The starting design was a nanobody modelled against a strand-rich face of a surface antigen domain-containing protein from Hyphomicrobiales. All structures and binding effects described here came from computation, and none was measured in a laboratory.

Target sequence: MTGRLTGGLVGDRSKSRAASETVSAAAAALYAAWQVDDLGRQLDDGDRRLAAEADFVALETGGAGIARDWHNPATGRHGQVTPGPAYAVNQYTCRDFVDAVVVDSRRETRRSTACRQPDGSWRPIS

Starting nanobody: QVQLQESGGGLVQAGGSLRLSCAASGSIGNILEMGWYRQAPGKQRELVAAINRSGEPFYANSVKGRFTISRDNAANTVYLQMNSLKPEDTAVYYCNVGSIDPELDLYDYWGQGTQVTVSS

The predicted pose of the binder on its target:
């Protein structure tokens, strides 16, 4: 059972804390998608965790067109996620959603789709 | 349609202060955030500061500690207090409102720009 936050020795990134998920299990796939995404690579890991948690809440409970904010005080970054209407694909409920994040000198956006799994998590499919 | 009315620019000596304001009116939709960009001659437009619906600000590194963004939700107005101005802050400043609709279409609305000139 390893969760990991980066950190460690003074002045170095050797610290670890991957012993537990800092995101809920329900948001784990959303977090993983942020880690490999071009926009997500411009963010700190704390930003990605906050964004993934916001994505999950928006997908699970958010109204179509209603943005949910996140803010990372450690980095000063913030973003928003907005879900679209839910629709069915076979037995799955799916939603499109847009993430917007302010990085460097501009706002960047990403449109994605995720589907709710039987275990209550949401899995991105593109 | 959304209309943005900017004011507050002008000429100021280095070390001085200016306060920009921008009032948004019209069919604004679901606002993601409001903010200020600037563009100096020969340079690309860059984000200066932004503020989300919850009032949480973002600042470009070049202005942190000198500029303060705030908003008045009742008036749909965003402000930029610019202190300790430097000649490198000279630019046209543009108000921006970003919004999104239920079909997830994104919109950016821009003011006409206001000139800020900081003399050495």

Residues are numbered sequentially along each chain, without an antibody numbering scheme. The nanobody's CDR3 loop laid Ile100, Leu104 and Leu106 around the target's Val98, while its Glu33, Asn96 and Asp108 converged on the target's Arg107. CDR1 reached the target's Gly65, His78 and Gln80, and CDR2 lay along Asp69, His71 and His78. Each trial was built on the baseline, meaning the best design so far, and compared with it.

The first trial changed the binder's Asp108 to Gln, at a CDR3 position that formed a salt bridge with the target's Arg107. The variant ranked far worse, and no reliable pose emerged. Glutamine can hydrogen bond but carries no charge, so losing the attraction to the arginine was the likely cause.

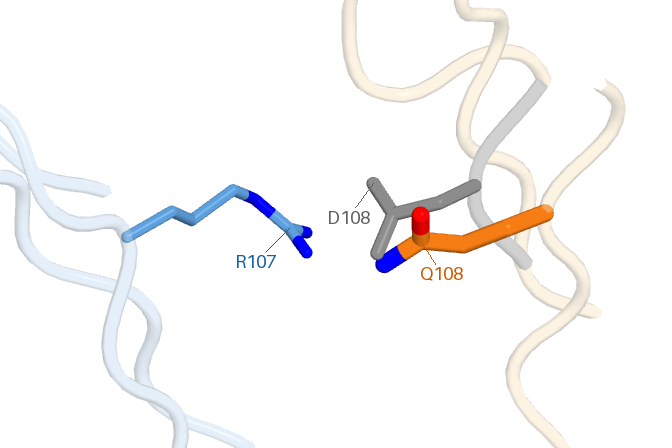
Asp108 to Gln near the target's Arg107, with the old side chain in gray, the new one in orange and target residues in blue. Only one of the repeated predictions is pictured each time, with dashes for its possible hydrogen bonds; a bond that most other predictions lack is treated as absent in the text.

The second trial paired Glu56 to Thr in CDR2 with Leu106 to Thr in CDR3. The glutamate had rested against the target's His71, and the leucine against its Val98 and Thr109. The pair was predicted to improve binding and became the baseline. Thr56 made no lasting contact, Thr106 kept only Thr109, and the binder's framework Arg45 gained a backbone hydrogen bond to the target's Ser105. Threonine may have suited a polar neighbor like Thr109, but neither substitution was tested alone.

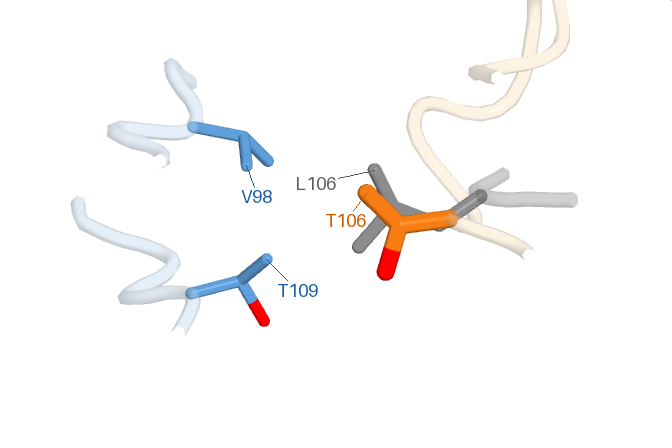
Leu106 to Thr beside the target's Val98 and Thr109.

The third trial combined Leu32 to Ile, Ser54 to Val and Leu104 to Ala. Leu32 had only grazed the target around Gln80, and Ser54 had brushed its Asp69, whereas Leu104 nestled against its Pro83, Gly84, Asp96, Phe97, Val98 and Arg111. This design was far inferior by the score and could not be placed with confidence. Alanine would leave much of the leucine's patch uncovered, though the other substitutions may have contributed.

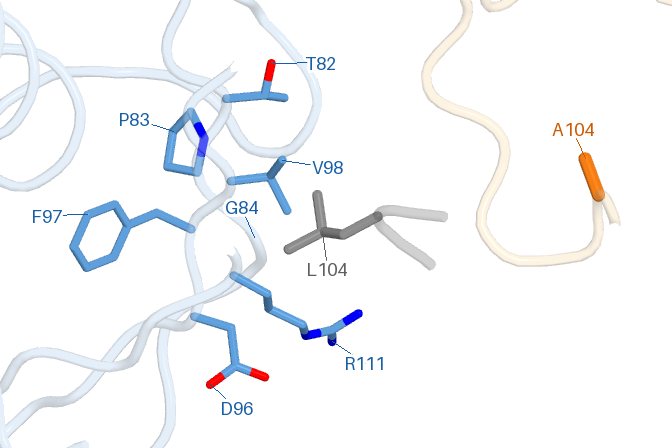
Leu104 to Ala, overlaid on the baseline pose, with target residues including Pro83, Phe97 and Val98.

Next came Arg53 to Ser, Pro57 to Thr and Glu103 to Ser. In CDR2, Arg53 had skimmed the target's Ala67 and Pro57 had no regular partner; in CDR3, Glu103 hydrogen bonded through its backbone to the target's Arg111. The trio ranked better and was carried forward. Ser103 kept that bond, and Ser53 and Thr57 made no persistent contact. The binder's Leu32 gained a backbone hydrogen bond to the target's Gln80, and its Tyr37 met the target's Arg106, while a few other contacts lapsed. The benefit could not be traced to any one substitution.

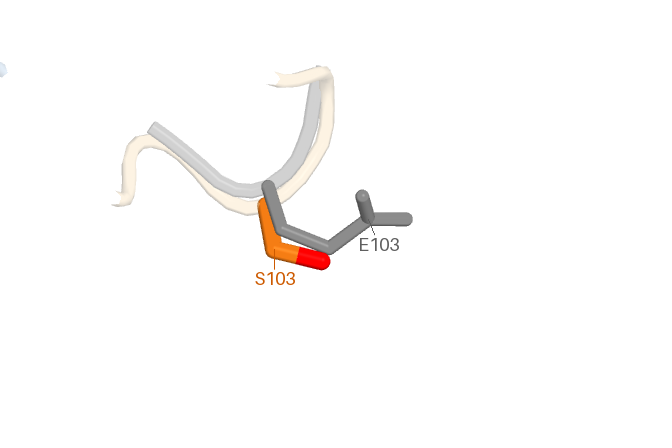
Glu103 to Ser, with no target residue near enough to be drawn.

The fifth trial tested Gly98 to Pro, where the binder's CDR3 lightly touched the target's Arg107. It was predicted to impair binding. Proline packed against the arginine, but the binder lost the Leu32 hydrogen bond and Tyr37's contacts with the target's Ser105 and Arg106, despite gains at its Asn30 and Leu47. The small added surface perhaps did not repay the shifts around it.

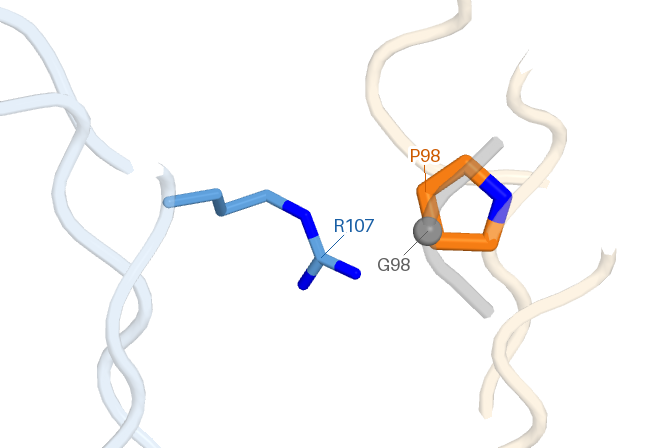
Gly98 to Pro next to the target's Arg107.

The sixth trial made Gly98 to Ala at that same glancing contact with the target's Arg107. The result was inferior by the score. The methyl group met the arginine, but the binder's Tyr37 and Arg45 lost contacts with the target's Arg106 and Ser105, respectively. As with proline, a modest local gain seemed to come at a cost elsewhere.

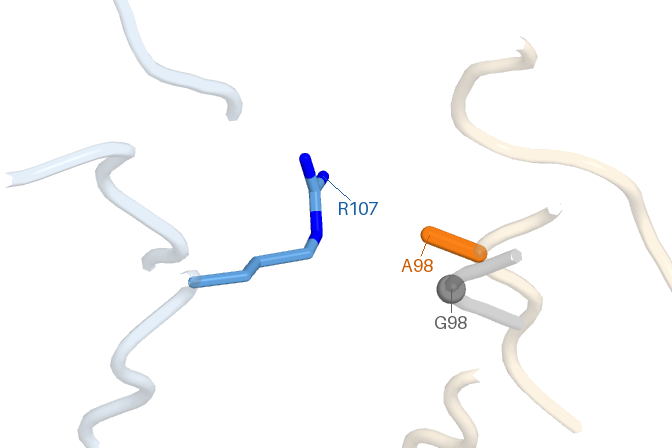
Gly98 to Ala next to the target's Arg107.

In the seventh trial, Leu104 to Trp replaced the binder side chain lying on the target's Pro83, Gly84, Asp96, Phe97 and Val98. It ranked far worse. Tryptophan reached the target's Thr82 and Arg111 but gave up Asp96 and Phe97, and several framework contacts lapsed. The broad, rigid ring probably could not settle where leucine did, suggesting that shape mattered as well as hydrophobicity.

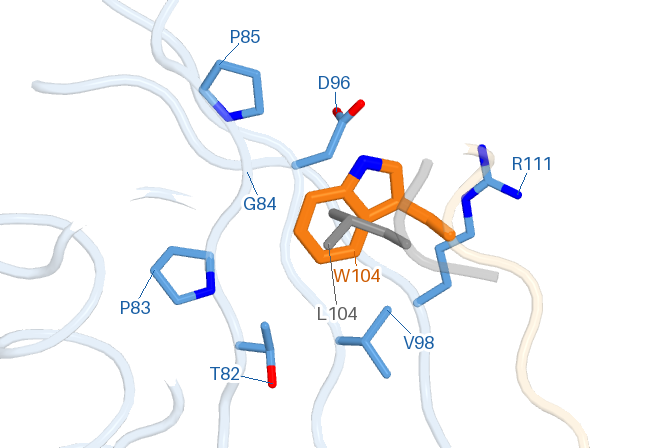
Leu104 to Trp among target residues including Thr82, Pro83, Val98 and Arg111.

The eighth trial changed the binder's Ser103 to Asp, where the backbone bonded to the target's Arg111. The ranking was essentially unchanged, so serine stayed. Aspartate kept the bond without forming a salt bridge, as one might expect where the main chain does the work.

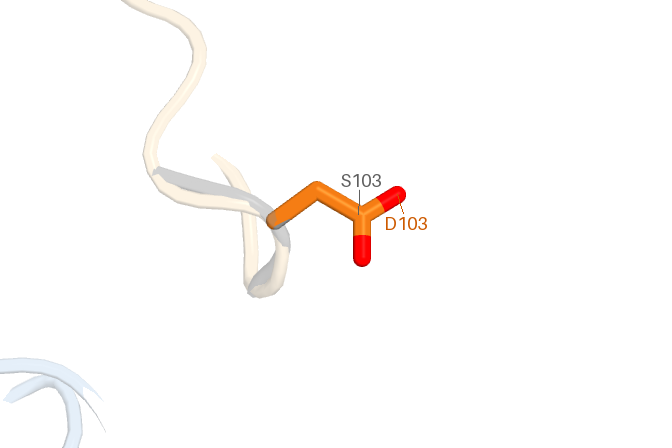
Ser103 to Asp, with no target residue within drawing range.

The ninth trial joined Ser103 to Lys with Thr106 to Met. Ser103 had its backbone bond to the target's Arg111, and Thr106 both packed against and hydrogen bonded to the target's Thr109. Together they were predicted to impair binding. Lys103 kept the backbone bond, while Met106 touched Val98 and Thr109 without a hydrogen bond, and the binder's Leu32 let go of the target's Gln80. The missing threonine hydroxyl or a positive charge near Arg111 could each have been responsible.

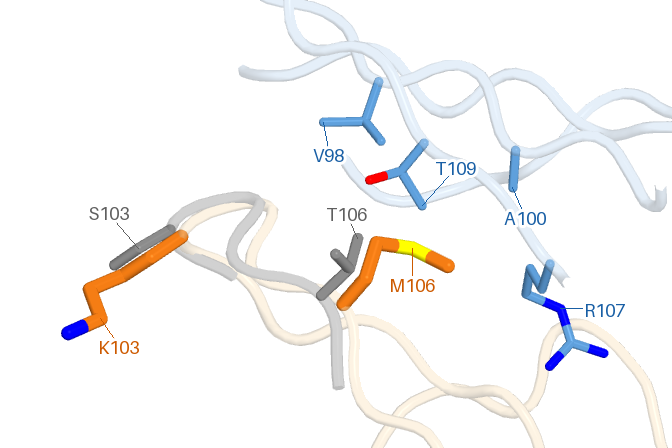
Thr106 to Met and Ser103 to Lys, with the target's Val98, Ala100, Arg107 and Thr109.

The tenth trial brought together Asn30 to Phe, Glu33 to Asp and Leu104 to Thr. Asn30 had been just within reach of the target's Gly65, Glu33 had a hydrogen bond to its His78 and a salt bridge to its Arg107, and Leu104 covered the patch around its Phe97. The variant ranked far worse, with no trustworthy pose. Shortening side chains at two separate contact sites plausibly hurt, but the blame could not be divided.

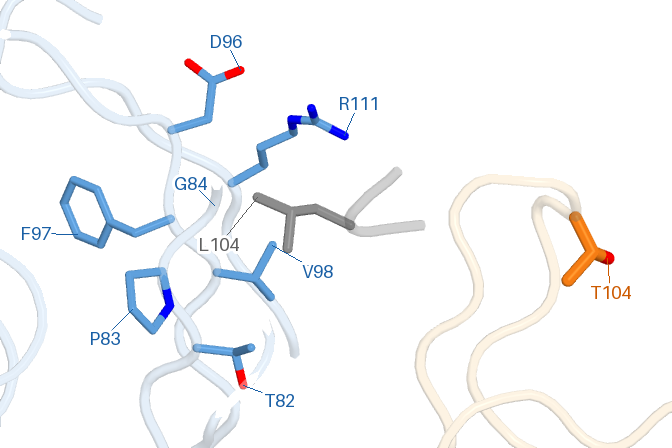
Leu104 to Thr, superimposed on the baseline pose, with target residues including Pro83, Phe97 and Val98.

The eleventh trial made Gly98 to Phe, where the binder's glycine scarcely met the target's Arg107. This design was superior by the score and became the baseline. The ring packed against the target's Ala100, Arg107 and Thr109. Elsewhere the binder's Asn30 and Leu47 gained hydrogen bonds while its Leu32 and Arg45 lost theirs. Unlike alanine or proline, phenylalanine spanned several residues, probably covering enough surface to outweigh such shifts. Aromatic rings also tend to sit well against arginine.

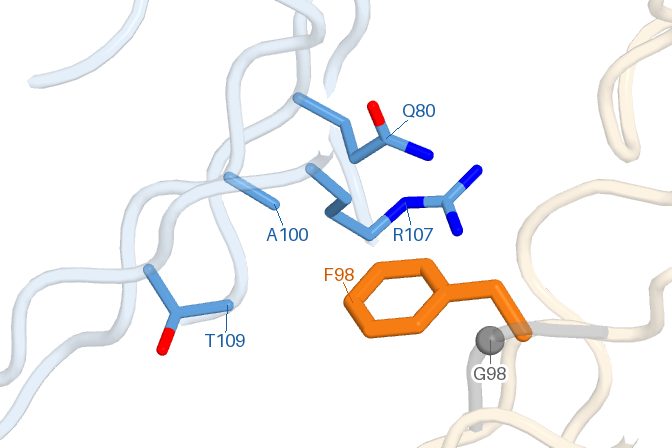
Gly98 to Phe with the target's Gln80, Ala100, Arg107 and Thr109.

The twelfth trial comprised Ser54 to Asn, Phe58 to Gln and Leu104 to Ser. Ser54 had hydrogen bonded to the target's Asp69, Phe58 had leaned on its His71 and His78, and Leu104 had occupied its usual patch. The set was predicted to impair binding severely, and its placement was uncertain. Making two hydrophobic contact residues polar at once was a likely reason.

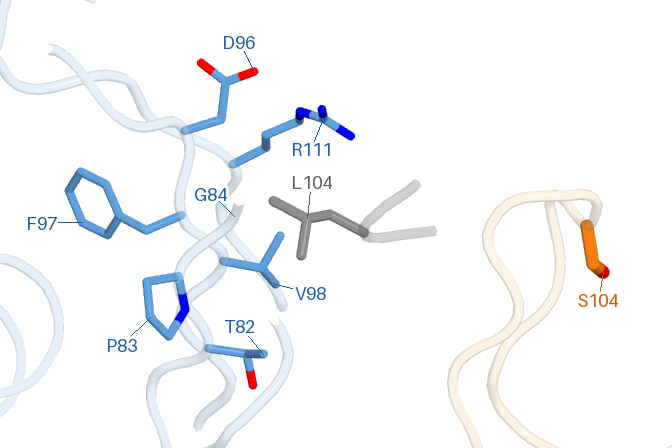
Leu104 to Ser, laid over the baseline pose, with target residues including Pro83, Phe97 and Val98.

The thirteenth trial isolated Glu33 to Asp, at the CDR1 residue linking the target's His78 and Arg107. It was far inferior by the score. Aspartate kept the salt bridge but lost the hydrogen bond to His78. CDR2 contacts also shifted, with the binder's Asn52 losing its bond to the target's Asp69. Glutamate's extra methylene was apparently needed to reach both partners.

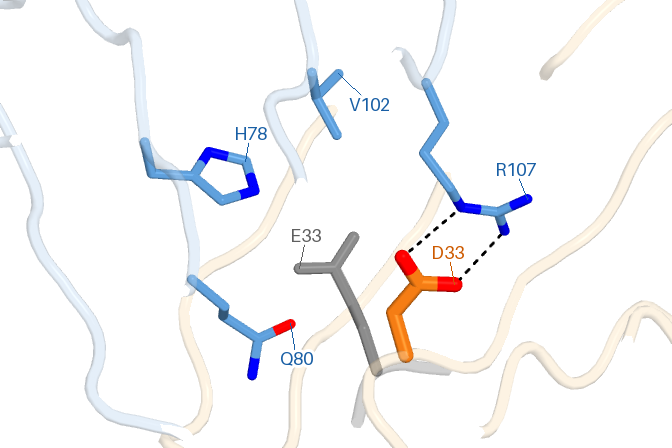
Glu33 to Asp with the target's His78, Gln80, Val102 and Arg107.

In the fourteenth trial, Asp108 to Glu lengthened the binder's other acid paired with the target's Arg107. It ranked about level, and aspartate was retained. The salt bridge survived, although the binder's Thr106 stopped packing against the target's Thr109. Read alongside the glutamine variant, this suggested that charge mattered more than length here.

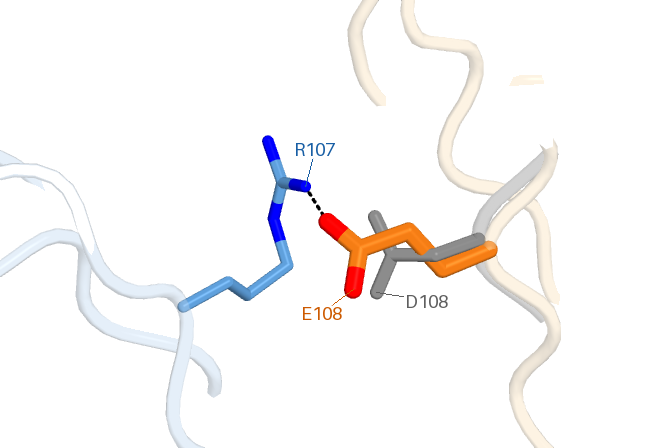
Asp108 to Glu near the target's Arg107.

The fifteenth trial introduced Phe58 to Tyr, Asn96 to Tyr and Leu104 to Asp. Phe58 had contacted the target's His71 and His78, Asn96 had hydrogen bonded to its Arg107, and Leu104 had lain by its Asp96 and Phe97. The combination ranked far worse and yielded no dependable pose. An acid on a largely nonpolar patch beside another acid was one suspect, and tyrosine crowding Arg107 was another.

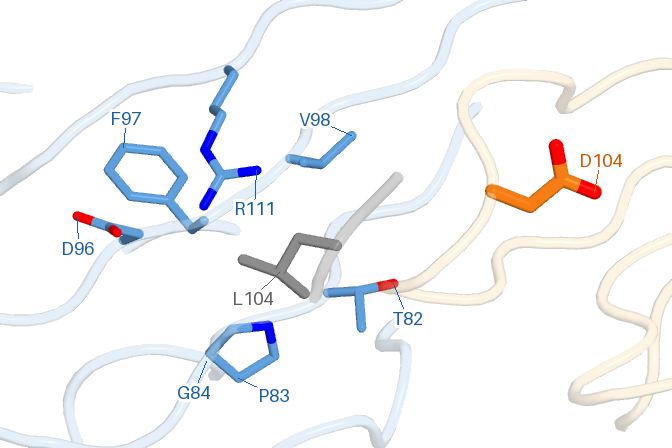
Leu104 to Asp, overlaid on the baseline pose, with target residues including Asp96, Phe97 and Val98.

The sixteenth trial made Leu32 to Gln, Ile100 to Glu and Leu104 to Pro. Leu32 had sat loosely by the target's Ala67, Gln80 and Thr82, Ile100 had packed on its Thr82 and Val98, and Leu104 had flanked the same valine. A large impairment of binding was predicted, with no convincing pose. The CDR3 substitutions probably stripped the nonpolar cover from Val98, and proline may have bent the loop, but their effects were not separated.

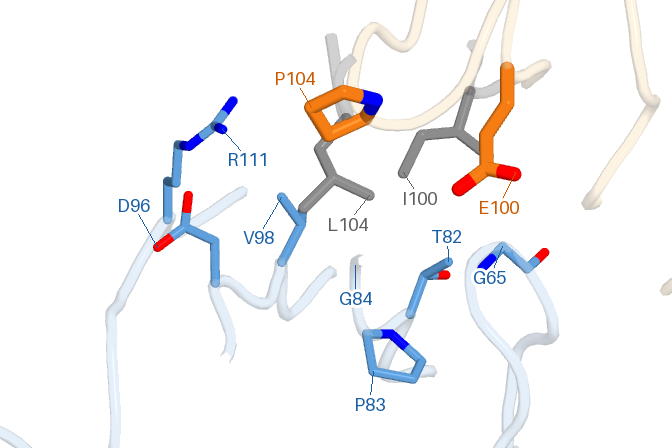
Leu104 to Pro and Ile100 to Glu, superimposed on the baseline pose, with target residues including Thr82, Pro83 and Val98.

The best design overall came from the eleventh trial and carried Arg53 to Ser, Glu56 to Thr, Pro57 to Thr, Gly98 to Phe, Glu103 to Ser and Leu106 to Thr. It ranked far better than the start, and its interface was predicted with confidence.

Final nanobody: QVQLQESGGGLVQAGGSLRLSCAASGSIGNILEMGWYRQAPGKQRELVAAINSSGTTFYANSVKGRFTISRDNAANTVYLQMNSLKPEDTAVYYCNVFSIDPSLDTYDYWGQGTQVTVSS

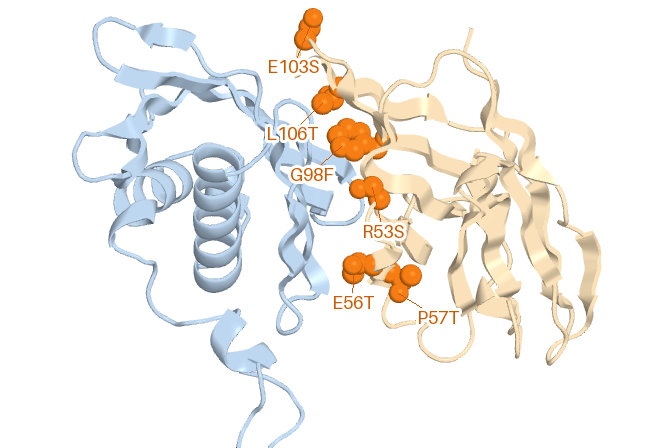
The whole final complex, with the target in pale blue, the binder in pale orange and side chains that differ from the start as orange spheres.

Against this target, the predictions favored a binder that surrounded Arg107, using a glutamate at position 33 long enough to reach the target's His78 too, either acid at 108, and a phenylalanine at 98. They also favored leucine at binder position 104, on the patch around the target's Pro83, Phe97 and Val98. Every design replacing it ranked far worse, although only tryptophan was tested alone.

With less direct evidence, the predictions supported keeping the binder's Ile100 against the target's Val98, Phe58 against the histidines, Thr106 beside Thr109, and the polar Asn96, Asn52 and Ser54 for hydrogen bonds to Arg107 and Asp69. Binder position 103 worked through its backbone and accepted serine or aspartate. The predictions argued against neutralizing position 108, shortening 33, putting alanine or proline at 98, or trading the leucine at 104 for something bulkier and, probably, for anything smaller or polar.